Design review of a minibinder against 6-carboxy-5,6,7,8-tetrahydropterin synthase

The site on this target, 6-carboxy-5,6,7,8-tetrahydropterin synthase from the PVC group of bacteria, poses a problem of mixed chemistry. Phenylalanines and methionines lie beside histidines, acidic side chains and exposed backbone, so a binder has to cover greasy surface without stranding polar groups away from water. All structures and outcomes here are computed rather than measured, with each design judged at its predicted interface.

Target sequence: MKISKEFDWEMAHRLLDHESGCRNMHGHSYRMELEIEGEPDESGMIVDFDQVSKILRPLIAELDHSFLCDERDAVLIAFLREQDMKHKVVPFRTTVENLCTYFAGHLQTALAPISNVQGFSMRIYETARNSAVVDVKLREE

Starting binder, 72 residues: GESDMAKLAPPFVKNEERKKIMKELAKELEESGKGLTFNEFLEFVAFSIENKIHPKTKEEYKEAIEKFLKSR

The two are predicted to dock like this:
Amino acid sequence: MKISKEFDWEMAHRLLDHESGCRNMHGHSYRMELEIEGEPDESGMIVDFDQVSKILRPLIAELDHSFLCDERDAVLIAFLREQDMKHKVVPFRTTVENLCTYFAGHLQTALAPISNVQGFSMRIYETARNSAVVDVKLREE
Amino acid sequence: GESDMAKLAPPFVKNEERKKIMKELAKELEESGKGLTFNEFLEFVAFSIENKIHPKTKEEYKEAIEKFLKSR
């Protein structure tokens, strides 16, 4: 059985290039589509939707109306700090693939103790047509 | 979400004084027919970094935006 939940946020980022990088500043309306697979427990739920929200909404709040910065982008980080603009520094290139892996890793850790959850599929759209998906199996035994 | 600078850009600014400057400036730009979309605002941020422009006052932001608009 599968349950689903959606989240959205507004975020700015740029990808470093070899030379400049300054001209590639982008903003997107991100959307996450999450499907969790499992069997309902004695309460009749696979997992409580409020529990899923408590895991993901704090992470989303850090990114919403924020600049996501690759830690190697010292020029951007220095500017945002000087201008006192909301930002989060991460140790990876800010591709939608890496963002999806980042969120999926957090959710995997949080859901791993829940024995009736079998896995999940997480899709993040950076535009209406461009997305990344990560599928996680929690139970292989 | 909306692409309007007046609604989208101020939440990115943590300092309350600068946030007020951004709101006032966005409104003045819209009233003069020079309103920026959110992505145009991000282009302005990139332009400021490239040209080492570090505005602090409302007038400095106005000058920086005018320079940006002329460069387009």
């Amino acid at each position: 059985m599968k349950i689903s939940k959606e989240f959205d946020w507004e975020m700015a980022h740029r990808l470093l290039d070899h030379e400049s990088g300054c001209r590639n500043m982008h903003g997107h309306s991100y959307r996450m589509e999450l499907e969790i697979e499992g069997e309902p427990d004695e309460s009749g739920m696979i997992v409580d939707f409020d529990q899923v929200s408590k895991i993901l909404r704090p992470l989303i709040a850090e990114l919403d109306h924020s600049f996501l910065c690759d830690e190697r982008d010292a020029v951007l980080i220095a500017f945002l700090r000087e201008q006192d603009m909301k930002h989060k520094v991460v140790p990876f290139r800010t591709t939608v693939e890496n963002l999806c892996t980042y969120f999926a890793g957090h959710l995997q850790t949080a859901l791993a103790p829940i024995s009736n959850v079998q896995g999940f599929s997480m899709r993040i759209y950076e535009t209406a047509r461009n997305s990344a998906v990560v599928d996680v199996k929690l139970r292989e035994e | 979400g909306e692409s309007d600078m007046a609604k989208l850009a101020p939440p990115f600014v943590k300092n309350e004084e600068r946030k007020k400057i951004m709101k006032e400036l966005a409104k003045e730009l819209e009233e003069s027919g020079k309103g920026l979309t959110f992505n145009e605002f991000l282009e302005f941020v990139a332009f400021s970094i490239e040209n080492k422009i570090h505005p602090k006052t409302k007038e400095e932001y106005k000058e920086a935006i005018e320079k940006f608009l002329k460069s387009r």

Each variant is made from the template, the best design up to that point, and compared with it. The starting binder is the first template. Target residues are always marked as such, and all others belong to the binder.

1. R18L/F41I changes two helices. R18, in helix 2, hydrogen-bonds to target E82 and Q83 and forms a salt bridge with the former, while F41, in helix 3, grazes target M85. The variant underperforms by a wide margin in silico. L18 only brushes target Q83 and D84, I41 has no stable contact, and the binder shifts, taking P11 and F12 off target H65. Either the lost polar bonds or the lost aromatic ring could be responsible.

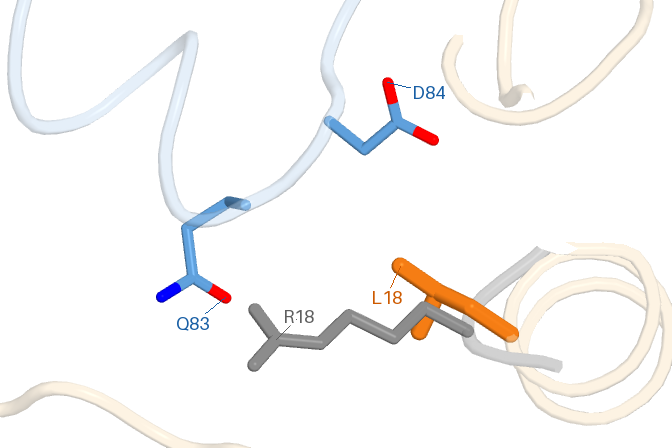
R18L near target Q83 and D84, with the old binder laid onto the new pose, the old side chain gray, the new one orange and target residues blue. Here and below, any dashes link polar atoms that lie close in one sampled model; the text counts only contacts that most of the models share.

2. A46K replaces a helix 3 alanine that lightly touches target C22 and M25. In silico, it underperforms the template. The lysine merely skims target C22 and R23, and although F41 and V45 gain packing, F12, V13 and K14 each lose some. A long, positive side chain may sit poorly beside the target's arginine.

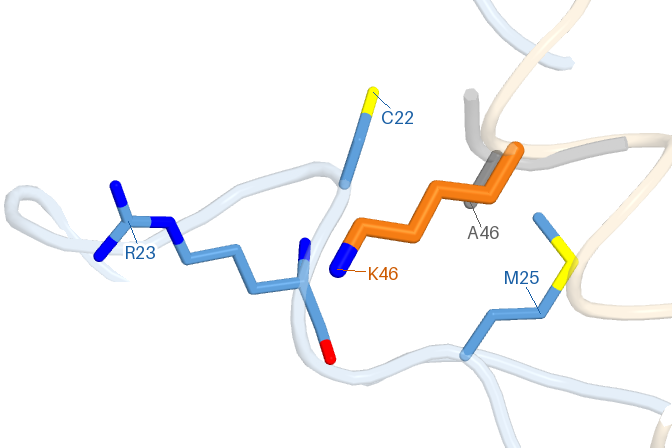
A46K beside target C22, R23 and M25.

3. Y61R swaps the helix 4 tyrosine that hydrogen-bonds to target Q83. This variant underperforms severely in silico, and the binder can no longer be placed reliably on the target. There are therefore no new contacts to interpret, though a flexible, charged side chain may disturb packing that a ring supports.

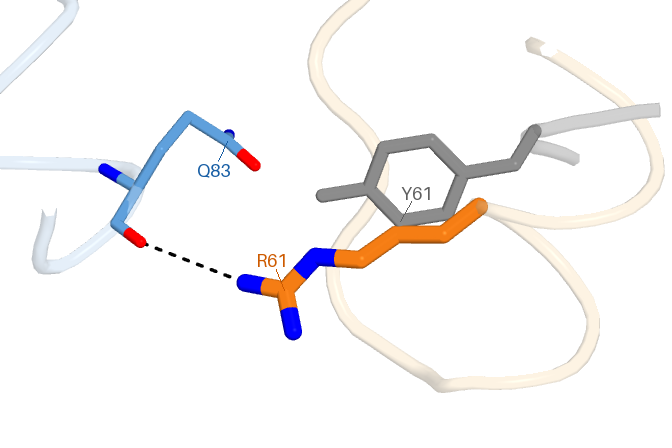
Y61R with target Q83.

4. P11L alters a helix 1 proline that rests against target H65. The result is level with the template in silico, and the swap is not kept. Leucine lies against the same histidine, while K14 loses its packing with target M85. The proline ring does not seem essential to this contact.

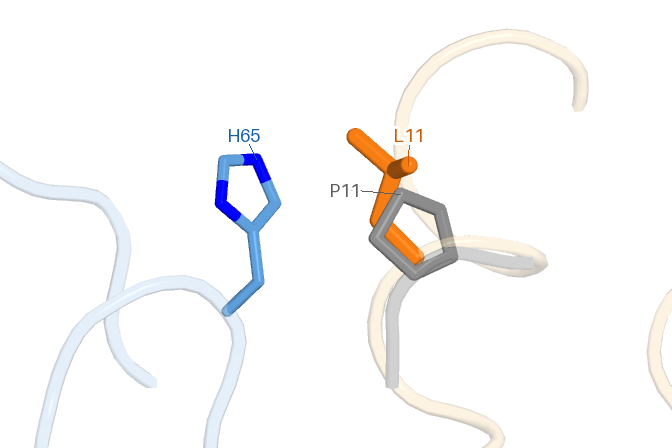
P11L next to target H65.

5. L8S puts serine in place of a helix 1 leucine in glancing contact with target E10 and H65. It underperforms in silico. Serine keeps only a faint touch on target H65, and V13 and K14 come off target M85, though V45 gains target F67. A longer, less polar side chain here probably helps seat helix 1 and the loop after it.

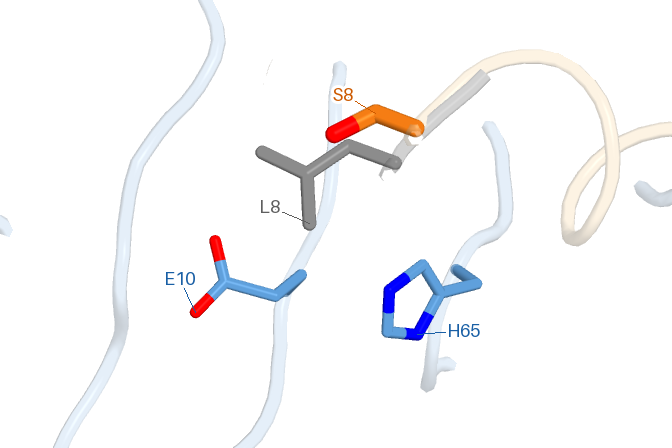
L8S with target E10 and H65.

6. R18A/Y61H changes two side chains that hydrogen-bond to target Q83, of which R18 also pairs with target E82. In silico, the variant performs about as well as the template, which stays in place. Neither new residue holds a contact with the target, P55 loses its backbone bond to target Q83, and V13 leaves target M85. This polar network apparently adds little, perhaps because water can satisfy the same groups. The result also suggests that Y61R suffers from the arginine itself more than from a missing hydrogen bond.

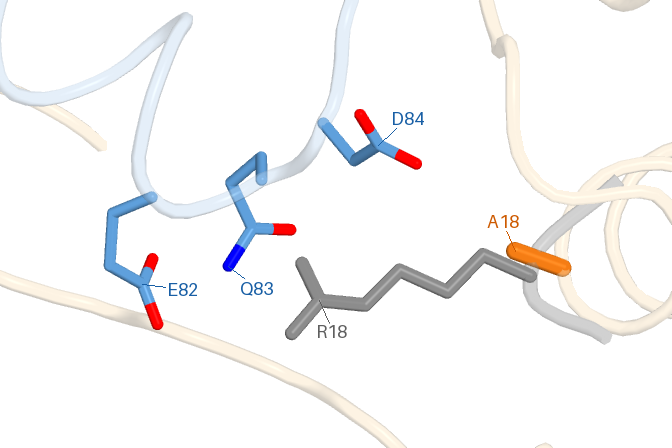
R18A near target E82, Q83 and D84.

7. F38Y/Y61R adds a hydroxyl to F38, a helix 3 residue that just reaches target G27, and again replaces the tyrosine bonded to target Q83. The pair underperforms heavily in silico and yields no dependable binding geometry. Since Y61R does the same alone, little can be learned about F38Y.

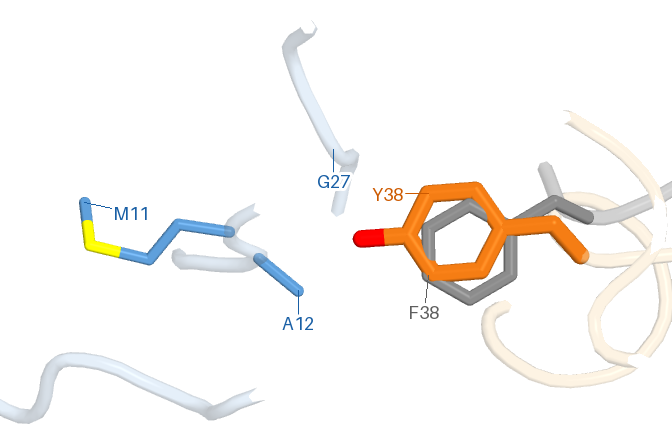
F38Y near target M11, A12 and G27.

8. L8M/P11Q revisits helix 1, where L8 grazes target E10 and H65 and P11 leans on that histidine. The variant outperforms the template in silico, and both swaps are carried forward. M8 packs against target E10 and H65, and Q11 adds a hydrogen bond to the histidine while still lying against it, although F12 loses target A12. Methionine's flexible reach and glutamine's amide plausibly suit a ring that offers both a flat face and polar nitrogens. Neither swap is tested alone, so the credit belongs to the pair.

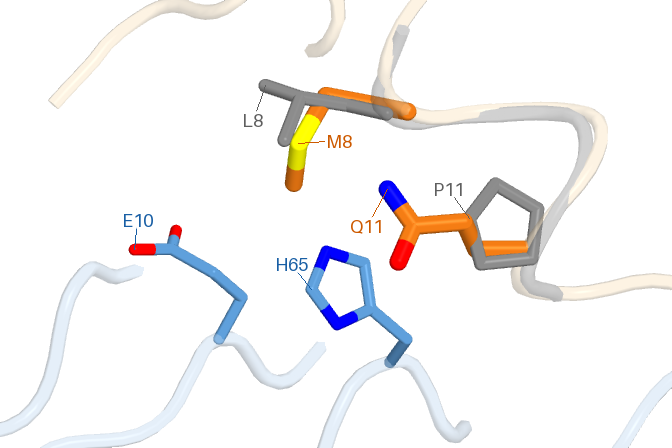
L8M/P11Q with target E10 and H65.

9. M8N/L42Y changes the methionine lying on target E10 and H65, along with a helix 3 leucine nestled among target A12, M25, H26 and F67. Against the new template, it underperforms in silico. N8 loses hold of the target. Y42 keeps the leucine's partners and adds target G27, but N39 loses its hydrogen bond to that glycine's backbone. Shortening position 8, crowding position 42, or both may outweigh the packing that F38 and V45 gain.

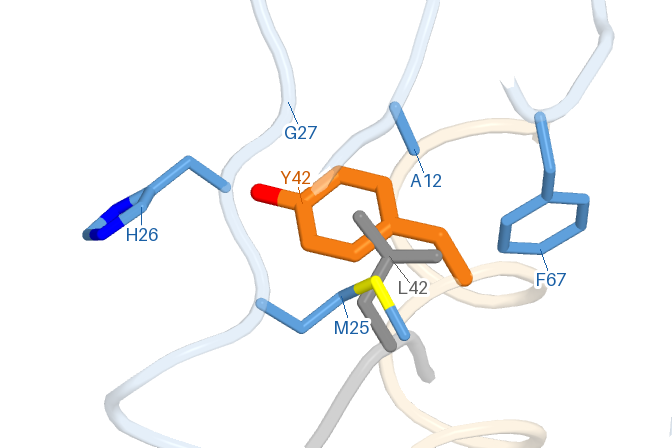
L42Y among target A12, M25, H26, G27 and F67.

10. N15I sits in the loop after helix 1, where asparagine packs against target D84 and bonds to it through the binder's backbone. The swap underperforms in silico. Isoleucine retains both interactions, so the contacts do not explain the drop. A β-branched residue may fit the loop's shape less comfortably.

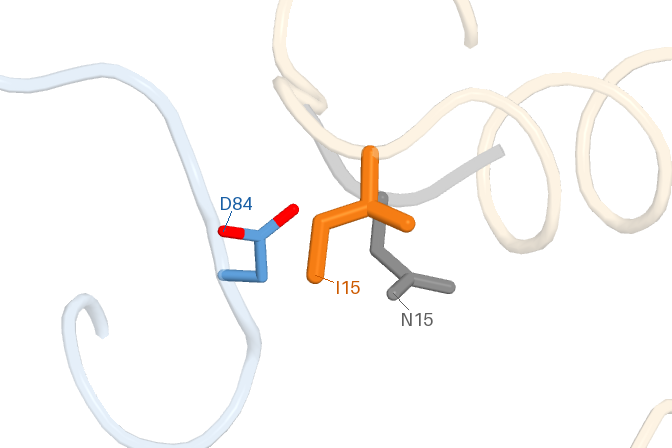
N15I beside target D84.

11. F12D/E50D places aspartate in helices 1 and 3. F12 lies against target H65, S66 and F67 and shares a backbone hydrogen bond with target K86, whereas E50 only skims target C22 and R23 in this template. In silico, the variant underperforms by a long way. D12 is left with a slight touch on target D84, Q11 comes off target H65, and M8 leaves target E10. D50 packs against target C22, and F38 and F41 gain contacts. A charge in place of a well-packed ring is the likelier cause, though the swaps are not separated.

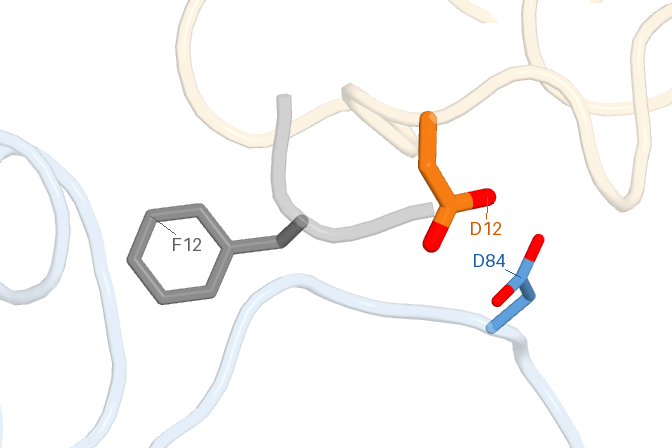
F12D near target D84, with the old binder laid onto the new pose.

12. F12W/E50I changes the same two residues, the ring on target H65, S66 and F67 and the glutamate near target C22 and R23. It greatly underperforms in silico. W12 preserves the phenylalanine's contacts and adds target A12, I50 packs against target C22, and N39 loses its bond to target G27. These modest changes hardly explain so large a drop. The bigger ring may strain the fit, or losing E50 may hurt both this variant and the previous one.

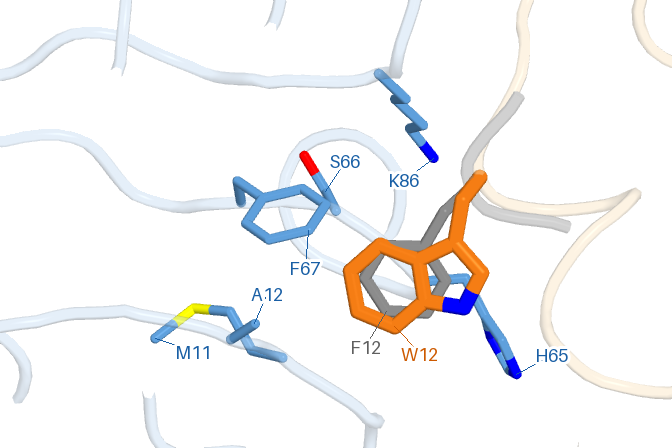
F12W among target M11, A12, H65, S66, F67 and K86.

13. F41H exchanges the phenylalanine that brushes target M85 for a smaller, polar ring. The variant underperforms sharply in silico, with no trustworthy placement on the target. Because F41 makes so little direct contact, its main role may be to support the binder's own fold.

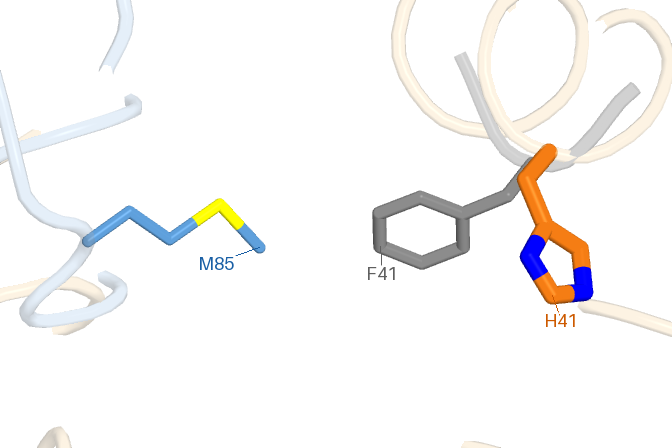
F41H near target M85, with the variant laid onto the earlier design's pose.

14. R18A, now alone, trims the arginine that hydrogen-bonds to target Q83 and the backbone of target E82. Performance in silico is essentially unchanged, and the template keeps its arginine. Alanine makes no lasting contact and N15 loses its packing on target D84, while K56 forms a salt bridge with target E82 and F41 settles against target M85. R18 looks dispensable, possibly because other residues compensate.

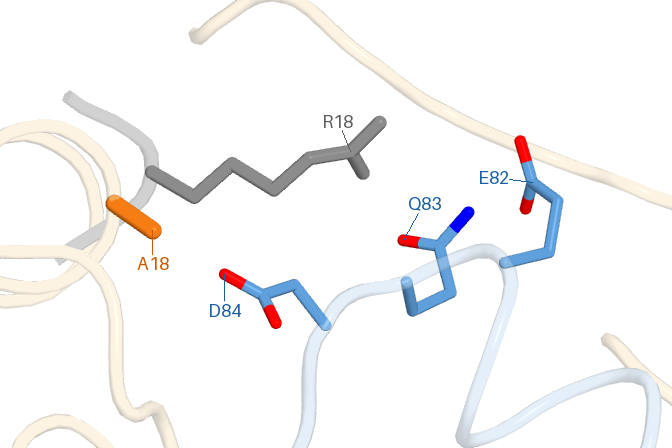
R18A with target E82, Q83 and D84.

15. R18L/F41L substitutes leucine for both the arginine bonded to target E82 and Q83 and the phenylalanine at the edge of target M85. In silico, this pair underperforms markedly. Neither leucine stays in contact with the target. Since R18A is tolerated and every variant lacking F41 fares much worse, the lost phenylalanine is the stronger suspect, although a penalty from L18 itself cannot be excluded.

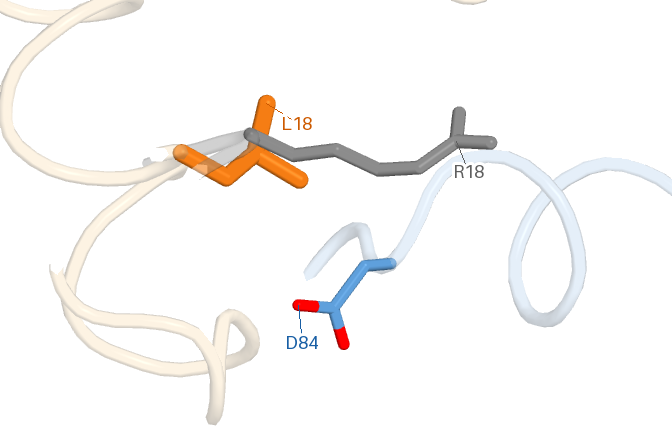
R18L near target D84, with the old binder laid onto the new pose.

16. S48L changes a helix 3 serine that lies against target F79. It outperforms in silico and joins M8 and Q11 in the template. Leucine packs against the same ring, while R18 gives up its bond to the backbone of target E82. A larger nonpolar side chain probably covers the aromatic surface better than a hydroxyl does, extending the patch formed by V45 and I49.

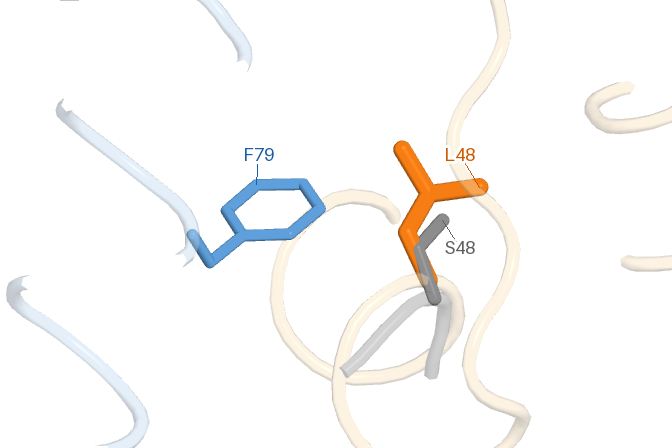
S48L beside target F79.

17. K7E reverses the charge of a helix 1 residue with no persistent target contact. The variant roughly matches the template in silico and is not adopted. Glutamate finds no partner on the target either, as expected of a position facing solvent.

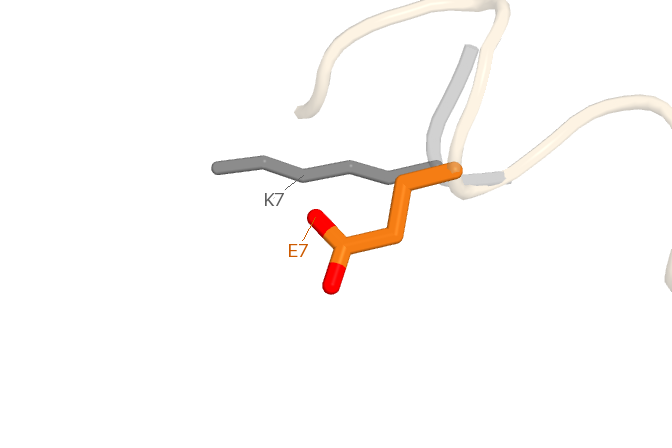
K7E, with no target residue close enough to be drawn.

18. F38V replaces the helix 3 ring that, in this template, rests on target G27. The swap underperforms in silico. Valine makes no sustained contact, presumably because it is too short. Glycine leaves the target's backbone exposed, and a broad, flat ring seems better able to cover it.

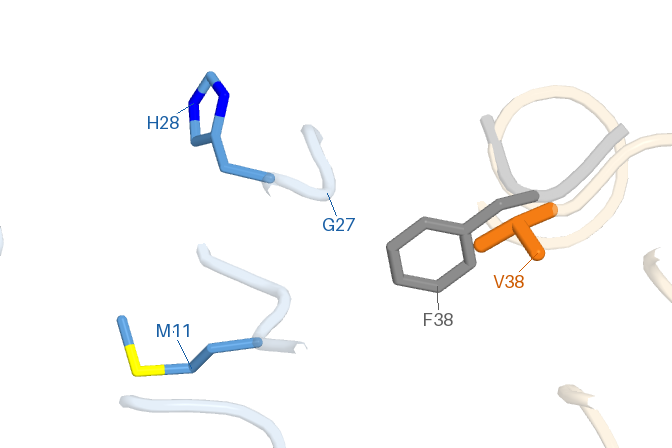
F38V near target M11, G27 and H28.

19. S3P alters a serine near the binder's N terminus that has no regular contact with the target. In silico it makes no appreciable difference, and the serine stays. Proline grazes target E10 and S29, while F38 loses its packing on target G27. These changes may be minor or may offset each other.

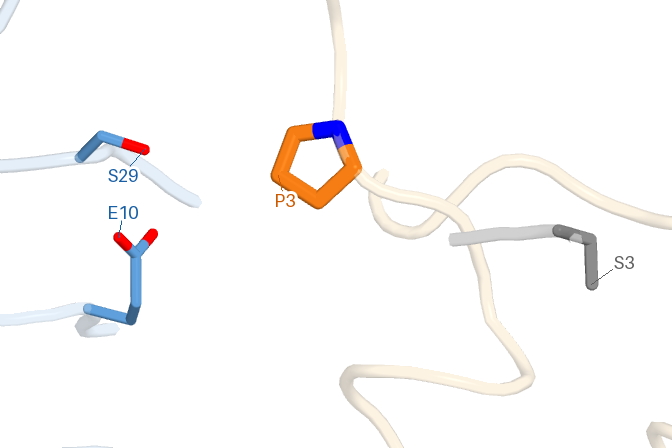
S3P near target E10 and S29, with the old binder laid onto the new pose.

The best design overall carries L8M/P11Q/S48L. It far outperforms the starting binder in silico, and its interface is predicted with confidence.

Final binder: GESDMAKMAPQFVKNEERKKIMKELAKELEESGKGLTFNEFLEFVAFLIENKIHPKTKEEYKEAIEKFLKSR

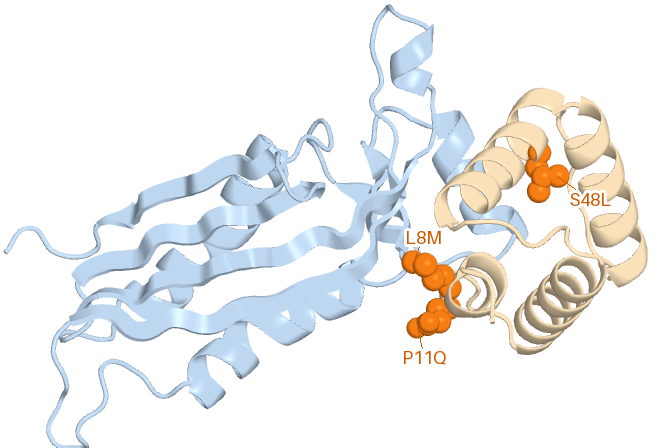
The whole final complex, with the target pale blue, the binder pale orange and the side chains changed by L8M/P11Q/S48L as orange spheres.

The predictions favor a binder that covers two neighboring regions with well-fitted, mostly nonpolar side chains. Around target H65 and F67, they favor a long, flexible methionine at position 8 paired with a hydrogen-bonding glutamine at 11, alongside F12 and L42. The case for those last two rests on their contacts and on double swaps. At target F79, they favor leucine over serine at 48, next to V45 and I49. Phenylalanine is also preferred at 38, over target G27, and at 41, where it probably supports the fold.

Among the polar contacts, the modelled interface retains backbone hydrogen bonds from F12, K14 and N15 to target K86 and D84, as well as the bond from N39 to target G27. The side-chain bonds from R18 and Y61 to target E82 and Q83 appear to matter less for predicted binding, and positions 3 and 7 tolerate the swaps tried. The predictions argue against short polar residues at 8, isoleucine at 15, valine at 38, replacing F41, lysine at 46 and arginine at 61. They also disfavor both joint changes tried at 12 and 50, even the one that preserves the contacts of F12.